**Supplementary Note: Sequence edits in a minibinder directed at a DapH/DapD/GlmU-related protein from Aliarcobacter**

The target was a DapH/DapD/GlmU-related protein from Aliarcobacter, possibly a single domain of it. Proteins of this family typically carry a left-handed parallel beta helix.

Target sequence: MFVYIKNGLHFDNAKSLQFGKGMFINKNVFFEGSGNVSIGDSVQIGPNVQFLTTNHKDRTKDEVDDIKIGNNVWIGAGCIILPGSEIGDNINIAAGSIVKGKILDGNLWAGSPAVKKR

The site lay at the target's N-terminal end, covering the strand residues V3 to I5, G8 to N13 and L17 to F19, the short helical stretch A14 and K15, and the loop residues M1, K6 and N7. It was largely nonpolar (V3, I5, L9, F11, F19), with Y4 at one side and polar or charged groups (K6, N7, D12, N13, K15) around it.

The binder was a minibinder of 73 residues.

Starting binder sequence: MELEIEAKNEEALREVAAEVLEFLGEVGAKNVHLDEEGTKLRLRAEMSEEDAEELARELRREFRDKGVTVRIR

Here is the predicted structure of the unmutated complex.
């Protein structure tokens, strides 16, 4: 198994993280580990991407939802992957996007929140 | 705990990084910071001294032929 990591990788709970083969993780990527983050094979993660599994929405207790990412995924620089997000296979997420919910088909998604562009 | 890990080349270091991530998950290390530069990988994490020493022993053994050195700070 091979992992290519740039500087600044931070994760607060190693137990919550699973990776597949052929990962590329660019600079200053953060995994928040209250929930689980599961990532498949051949995923490229751009710089300054954050994976957040906790929602601190208001006075209620924190809500935790897992993140699942499939195979052959490109996540652009500065993206924020929100709790409960699911990204399928062969998906590109444009830089600066906020991912919420299920991205299960198509090719390119972008925006805040990310929507299918093609 | 802080560990400084160096391998003979960048390709070997990528294999080392994968083993480090797997070990950290197994022992449940917290607040992990990893920095890779050239052939060197610097690890900072909340883990016991015993776990850090075990990681160092595992890396030295598993990657003996890859020139791996490990220093615990």

Two binder elements met the target. Helix 1 placed R14 against Y4, A18 against M1 and F2, and L21 against V3 and F11. Strand 2, with the loop before it, ran along the target's edge: the backbones of A29, N31, V32 and L34 hydrogen-bonded to those of A14, D12, F11 and L9. Side chains added to this, with K30 bonding to N13, and D35 and E36 bonding to the backbones of G8 and I5.

Structures and reported gains, losses and neutral effects were all computed, not measured. Each candidate was compared with the parent sequence, meaning the best design up to that point.

1. The first candidate carried D35S, in strand 2 of the binder. It is expected to be a weaker binder than the parent sequence, which was retained. D35 had used its side chain to hydrogen-bond to the backbone of target G8. S35 kept that bond and also touched N7, while L21 gained contact with I5. The modelled contacts therefore do not account for the decline; loss of the aspartate's negative charge may have contributed.

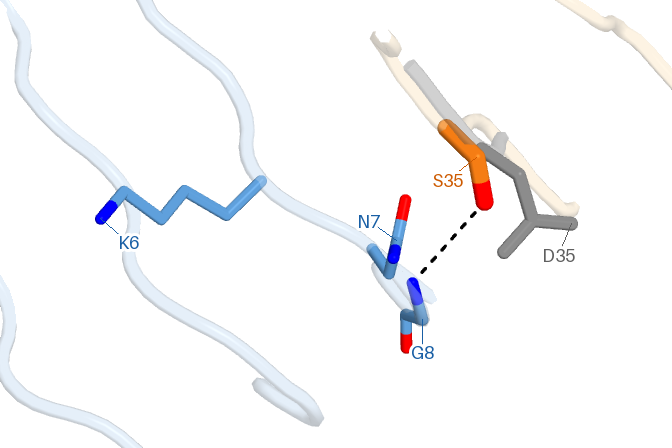
Close-up of D35S with target residues K6, N7 and G8; the old side chain is gray, the new one orange and the target's residues blue. Only one of the repeated predictions is pictured each time, with dashes for its possible hydrogen bonds; the text goes by what most predictions agree on, which may be fewer bonds.

2. Edit A18V enlarged a small residue on the target-facing side of helix 1. It is predicted to be neutral, and the parent sequence stayed in place. A18 had rested on target M1 and F2; V18 kept both and reached V3 as well. Elsewhere, the backbone hydrogen bond from binder E36 to N7 disappeared. The added nonpolar contact may have been offset by that loss.

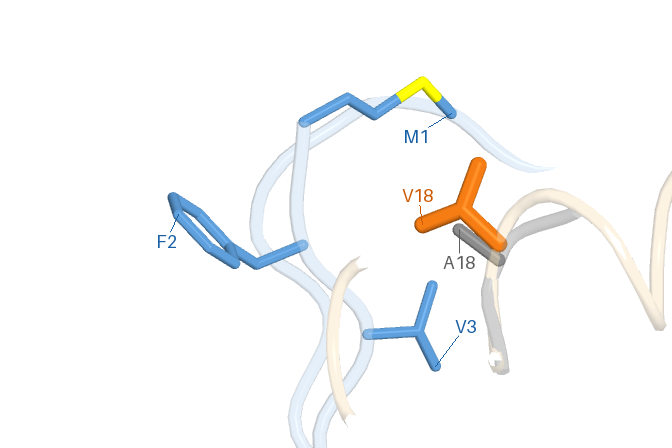
Close-up of A18V with target residues M1, F2 and V3.

3. The next candidate combined K30L + N31F, in the loop leading into strand 2. The pair is predicted to be strongly deleterious, and the parent sequence was kept. K30 had hydrogen-bonded to target N13 and lain against it, while N31 had paired backbone to backbone with D12. The model did not settle on a placement for the variant, so its contacts are unknown. Leucine's side chain cannot form hydrogen bonds, which may have cost the link to N13, but the two edits were not separated.

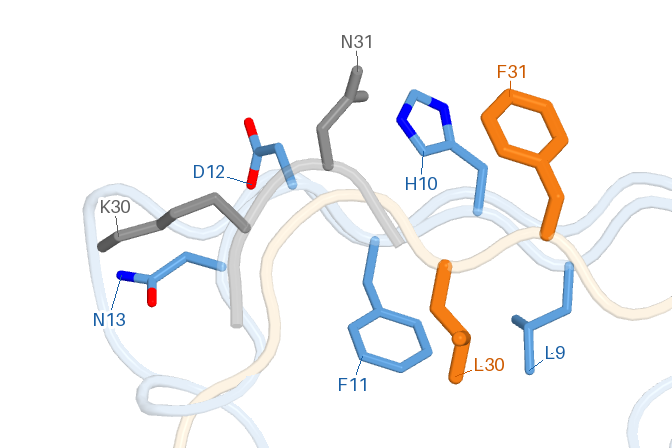
Close-up of K30L and N31F, laid onto the pose of the earlier design, with target residues L9, H10, F11, D12 and N13.

4. E36D shortened an acidic side chain near the end of strand 2. This edit is predicted to be neutral, so the parent sequence did not change. E36 had used its side chain to hydrogen-bond to the backbone of target I5. D36 no longer did so, probably because it is shorter, yet it still lay against I5 and kept its own backbone hydrogen bond to N7.

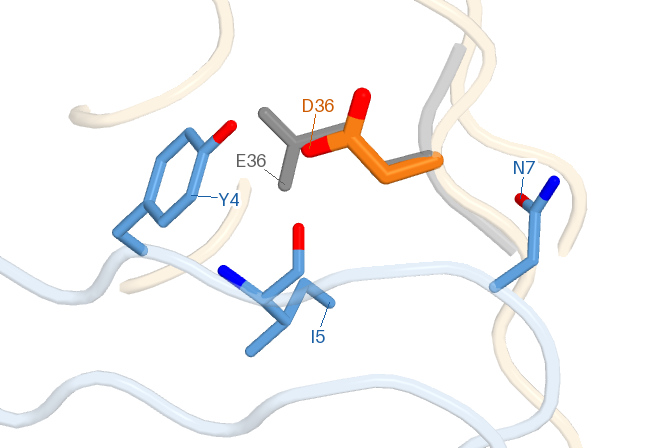
Close-up of E36D with target residues Y4, I5 and N7.

5. G25N placed a polar side chain near the C-terminal end of helix 1. The candidate is expected to be a stronger binder, and it became the new parent sequence. G25 had only brushed target A14 and K15. The N25 side chain hydrogen-bonded to the backbones of A14 and L17, and the backbones of N25 and neighboring E26 both bonded to K15. A likely reason is that asparagine offers a polar side chain where glycine has none.

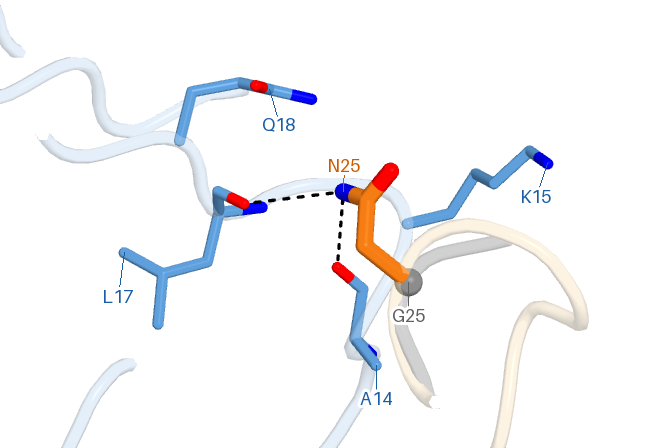
Close-up of G25N with target residues A14, K15, L17 and Q18.

6. Two helix 1 edits came together here, E15M + E26Q. They are predicted to be neutral as a pair, and the parent sequence was not replaced. E15 had grazed target M1 and F2, whereas M15 made a firmer nonpolar contact with F2. Q26 kept the hydrogen bond to K15, as might be expected of a bond made by the binder's backbone rather than by the side chain that was changed.

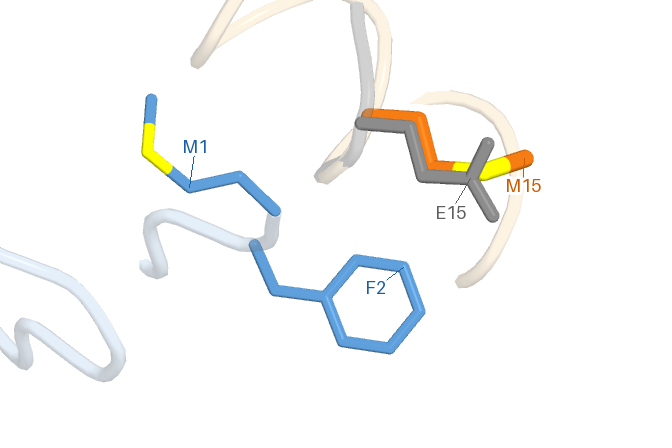
Close-up of E15M with target residues M1 and F2.

7. N25G + E37S returned position 25 to glycine and altered the loop after strand 2. The candidate is expected to be a weaker binder; the parent sequence was left as it was. G25 lost the hydrogen bonds N25 had made to A14, K15 and L17, and E26 lost its backbone bond to K15. Position 37 made only slight contact with target N7 before and after. The missing polar contacts around residue 25 offer a plausible reason, although E37S cannot be excluded.

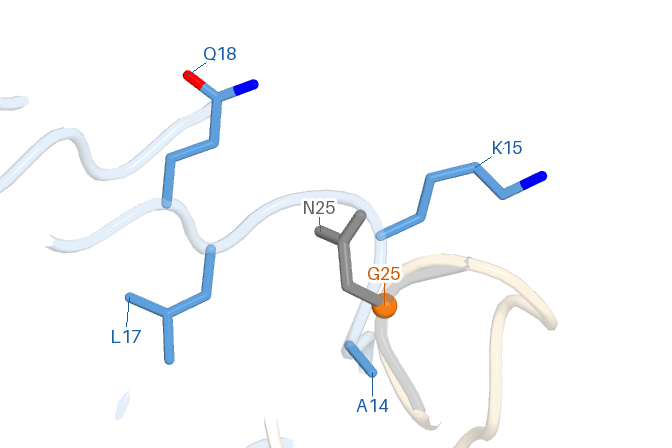
Close-up of N25G with target residues A14, K15, L17 and Q18.

8. In L21N, a polar amide replaced a nonpolar side chain in the middle of helix 1. The edit is predicted to be strongly deleterious, and the parent sequence carried on. L21 had sat against target V3, F11 and F19. No reliable placement was obtained for the variant, so its contacts cannot be described. An asparagine is probably a poor match for such nonpolar and aromatic surroundings.

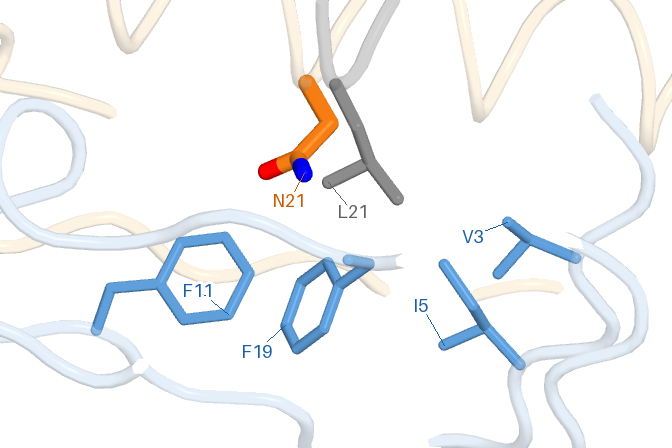
Close-up of L21N with target residues V3, I5, F11 and F19.

9. The following candidate joined N25E in helix 1 with V32H in strand 2. It is expected to be a much weaker binder, and the parent sequence remained. N25 had hydrogen-bonded to the target around A14, K15 and L17; V32 had packed on F11 and paired with its backbone. The variant's pose was too uncertain to show what replaced these contacts. Histidine is more polar than valine and may have suited F11 less well, but the share of each edit is unknown.

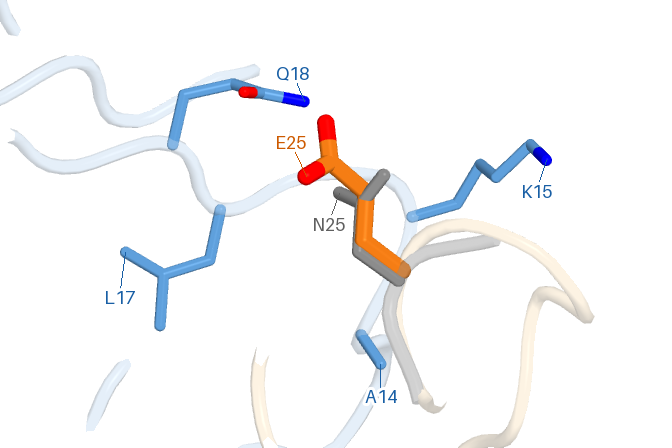
Close-up of N25E, laid onto the pose of the earlier design, with target residues A14, K15, L17 and Q18.

10. E22K + E36N removed two negative charges, one in helix 1 and one in strand 2. Together they are predicted to be beneficial, and both were carried into the new parent sequence. Position 22 had no lasting target contact in either form. At position 36, the asparagine side chain kept the hydrogen bond to the backbone of I5, contacted K6 instead of packing on I5, and was joined by a backbone bond to N7. L21 also gained I5, while R14 lost V3. Asparagine could evidently stay polar without the charge, though the gain cannot be assigned to either edit.

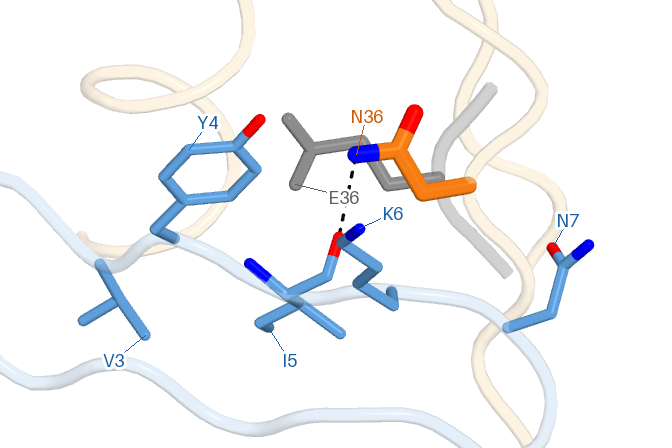
Close-up of E36N with target residues V3, Y4, I5, K6 and N7.

11. With L24M, one nonpolar side chain replaced another in helix 1. The edit is predicted to be neutral, and the parent sequence was unaltered. L24 had skimmed target F11 and A14; M24 sat more firmly on F11, and R14 regained contact with V3. The similar size and nonpolar character of the two residues may explain the small effect.

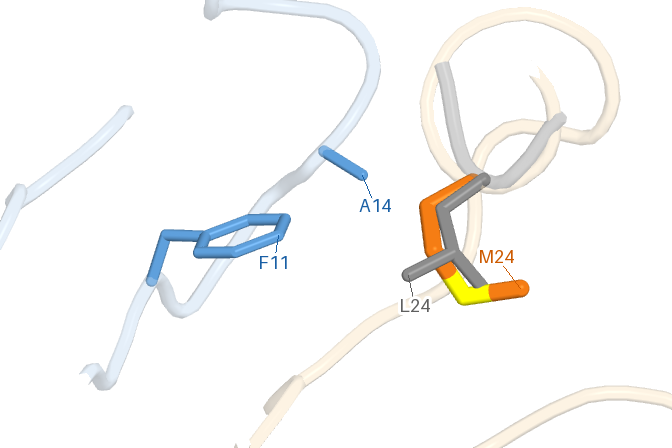
Close-up of L24M with target residues F11 and A14.

12. R14D + N31K changed charge at two places, helix 1 and the loop before strand 2. This candidate is expected to be a much weaker binder, so the parent sequence was retained. R14 had touched F2 and Y4 and paired through its backbone with V3; D14 kept only Y4. K31 preserved the backbone pairing with D12. A18 lost M1 and F2, and L21 lost I5, although L34 gained I5. Aspartate's shorter side chain may have reached less of the target, but the edits were not tested apart.

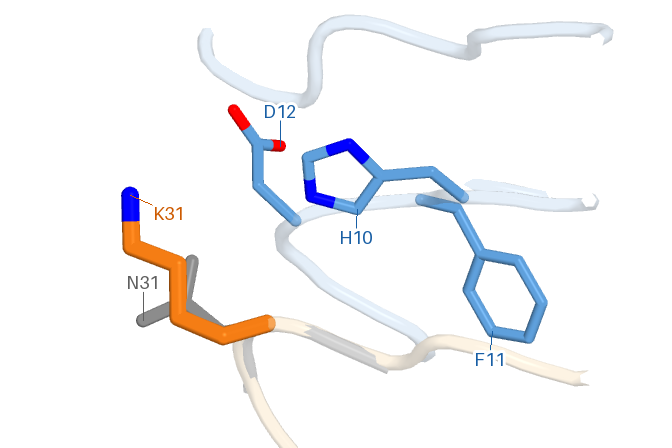
Close-up of N31K with target residues H10, F11 and D12.

13. K30G + H33K affected the loop and the start of strand 2. The combination is predicted to be deleterious, leaving the parent sequence in place. K30 had hydrogen-bonded to target N13 and packed on it; G30, lacking a side chain, merely grazed D12. K33 still lay against H10, as H33 had. The lost N13 contact is the clearest change, but H33K may also have mattered.

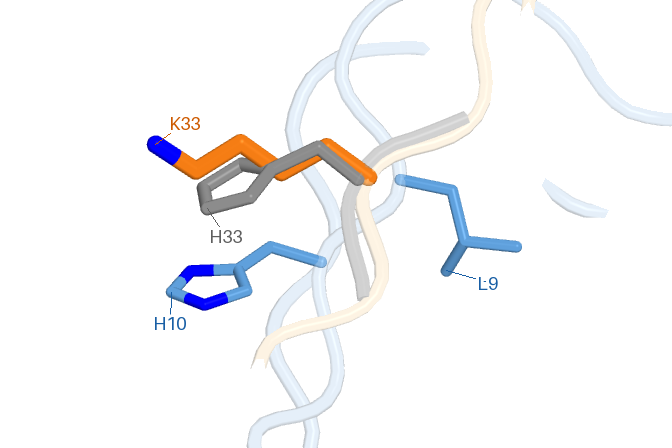
Close-up of H33K with target residues L9 and H10.

14. E15D in helix 1 was paired with L34R in strand 2. The candidate is predicted to be strongly deleterious and did not displace the parent sequence. E15 had made only slight contact with M1 and F2. L34 had packed on L9 and F11, and its backbone had bonded with G8 and L9. The variant had no dependable modelled position. A charged arginine is likely to be unfavorable between nonpolar partners, although E15D was present too.

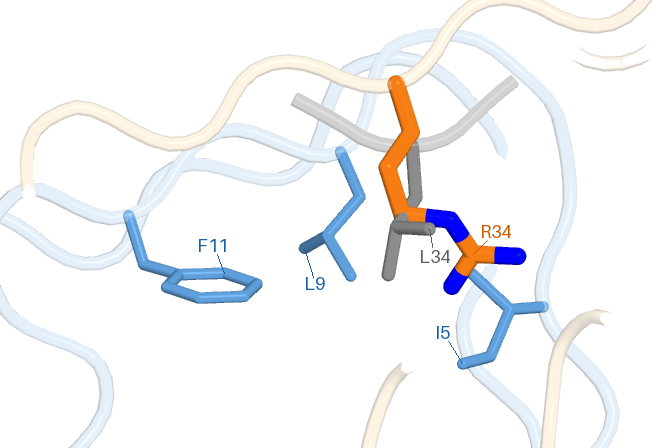
Close-up of L34R with target residues I5, L9 and F11.

15. V32P + E37A put a proline into strand 2 and removed a charge in the loop beyond it. The pair is expected to be a much weaker binder; the parent sequence was not changed. P32 was still modelled with V32's packing on F11 and backbone pairing with it, and A37 grazed N7 much as E37 had. The contacts thus do not explain the large loss. Proline's rigid backbone, generally ill suited to strands, is one possible cause.

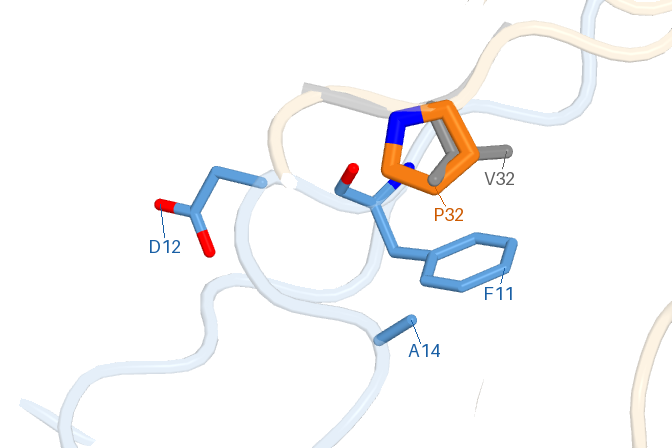
Close-up of V32P with target residues F11, D12 and A14.

16. N25G was examined alone in the later parent sequence. Here it is predicted to be neutral, and N25 was kept. The asparagine side chain had hydrogen-bonded to the backbones of A14, K15 and L17, and its own backbone to K15; G25 only brushed A14 and K15. The contacts do not show why their loss cost so little. The edits made since may have lessened the need for them.

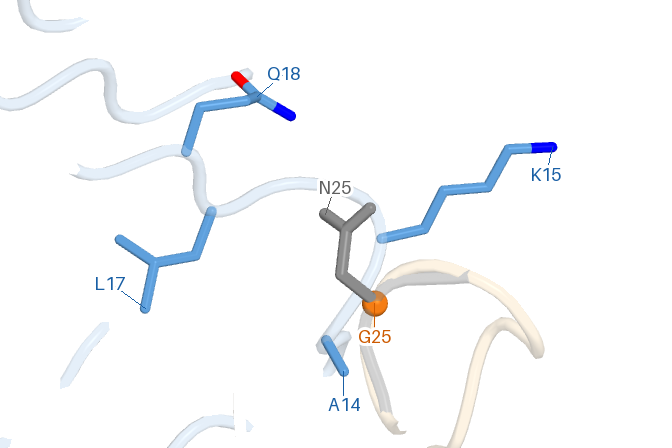
Close-up of N25G, in the later parent sequence, with target residues A14, K15, L17 and Q18.

17. R14M + L34I exchanged one residue in helix 1 and one in strand 2. The candidate is expected to be a stronger binder, and it became the parent sequence. M14 stayed on Y4 but gave up F2 and the backbone pairing with V3. I34 kept all of L34's contacts with G8, L9 and F11. Binder E10 newly hydrogen-bonded to Y4 and packed on it, while A18 lost F2, L21 lost V3 and N25 lost its side-chain bond to K15. Isoleucine is generally at home in strands, which may have helped, but neither edit can be credited alone.

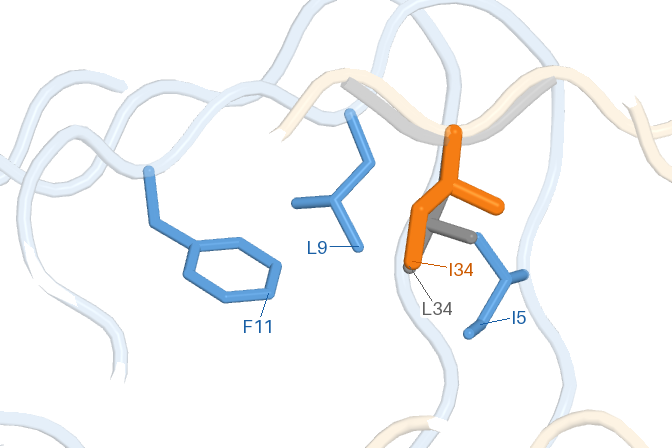
Close-up of L34I with target residues I5, L9 and F11.

18. A17P + E26P introduced two prolines into helix 1. They are predicted to be strongly deleterious together, and the parent sequence stood. P17 gained contact with I5 and A18 gained V3, but E10 lost Y4, L21 lost I5, and residue 26 lost its backbone hydrogen bond to K15. Proline tends to disrupt helices, so a disturbed helix 1 is a reasonable inference.

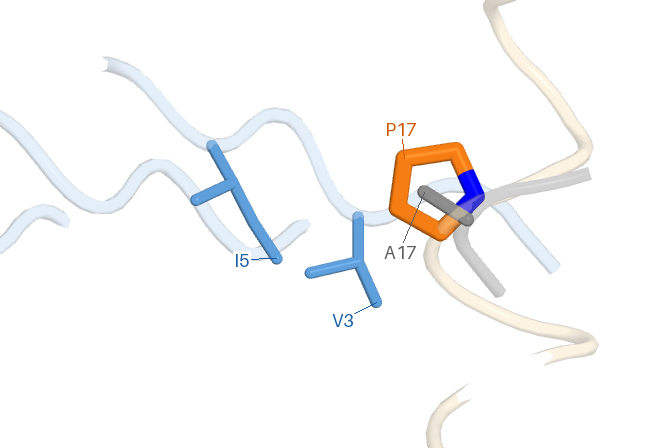
Close-up of A17P with target residues V3 and I5.

19. E10M + M14K altered the two helix 1 residues facing Y4. The pair is predicted to be neutral, and the parent sequence was kept. M10 still packed on Y4 but lost E10's hydrogen bond. K14 touched F2, V3 and Y4 and paired through its backbone with V3, while A17, A18 and L21 gained I5, F2 and V3. These new contacts may have balanced the lost bond.

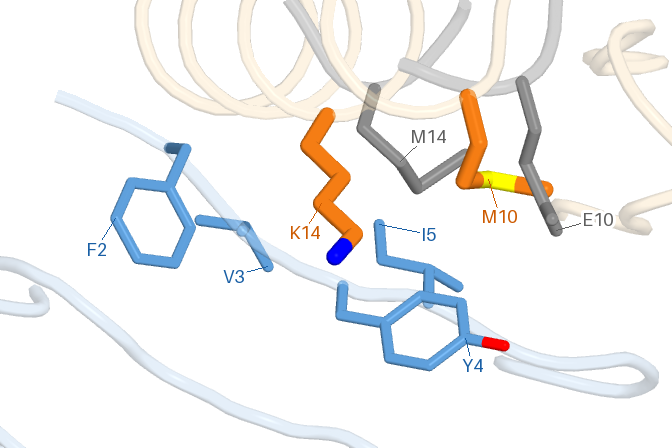
Close-up of E10M and M14K with target residues F2, V3, Y4 and I5.

The best design overall was therefore the candidate of paragraph 17, which carried R14M, E22K, G25N, L34I and E36N relative to the start. It is expected to be a much stronger binder than the starting design, and its interface was modelled with confidence.

Final binder sequence: MELEIEAKNEEALMEVAAEVLKFLNEVGAKNVHIDNEGTKLRLRAEMSEEDAEELARELRREFRDKGVTVRIR

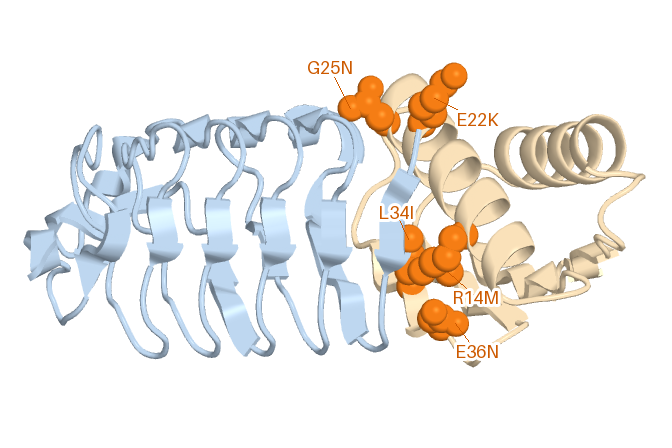
The whole final complex, with the target in pale blue, the binder in pale orange and the side chains that differ from the start as orange spheres.

Taken together, the predictions favor a binder that sets a nonpolar helix face against the target's nonpolar patch and runs a strand along its edge. Position 21 carried the clearest requirement: a nonpolar side chain such as leucine against I5, F11 and F19, not a polar amide. Positions 32 and 34 also appeared to need nonpolar, strand-compatible residues beside F11 and L9. Valine at 32 and leucine or isoleucine at 34 served, whereas histidine or proline at 32 and arginine at 34 appeared only in strongly disfavored pairs.

Polar groups were favored around this core. At position 35, aspartate was preferred to serine. Lysine at 30, which bonded to N13, was best kept, since both candidates that replaced it fared worse, each alongside a second edit. Position 36 tolerated glutamate or aspartate, and asparagine there was part of a favorable pair. Asparagine at 25 helped early on but was dispensable later. Position 14 accepted methionine or lysine near Y4, while aspartate appeared only in a poor pair. Small nonpolar changes at 18 and 24 mattered little. The predictions advise against prolines within helix 1 or strand 2, and against polar or charged side chains facing the nonpolar patch.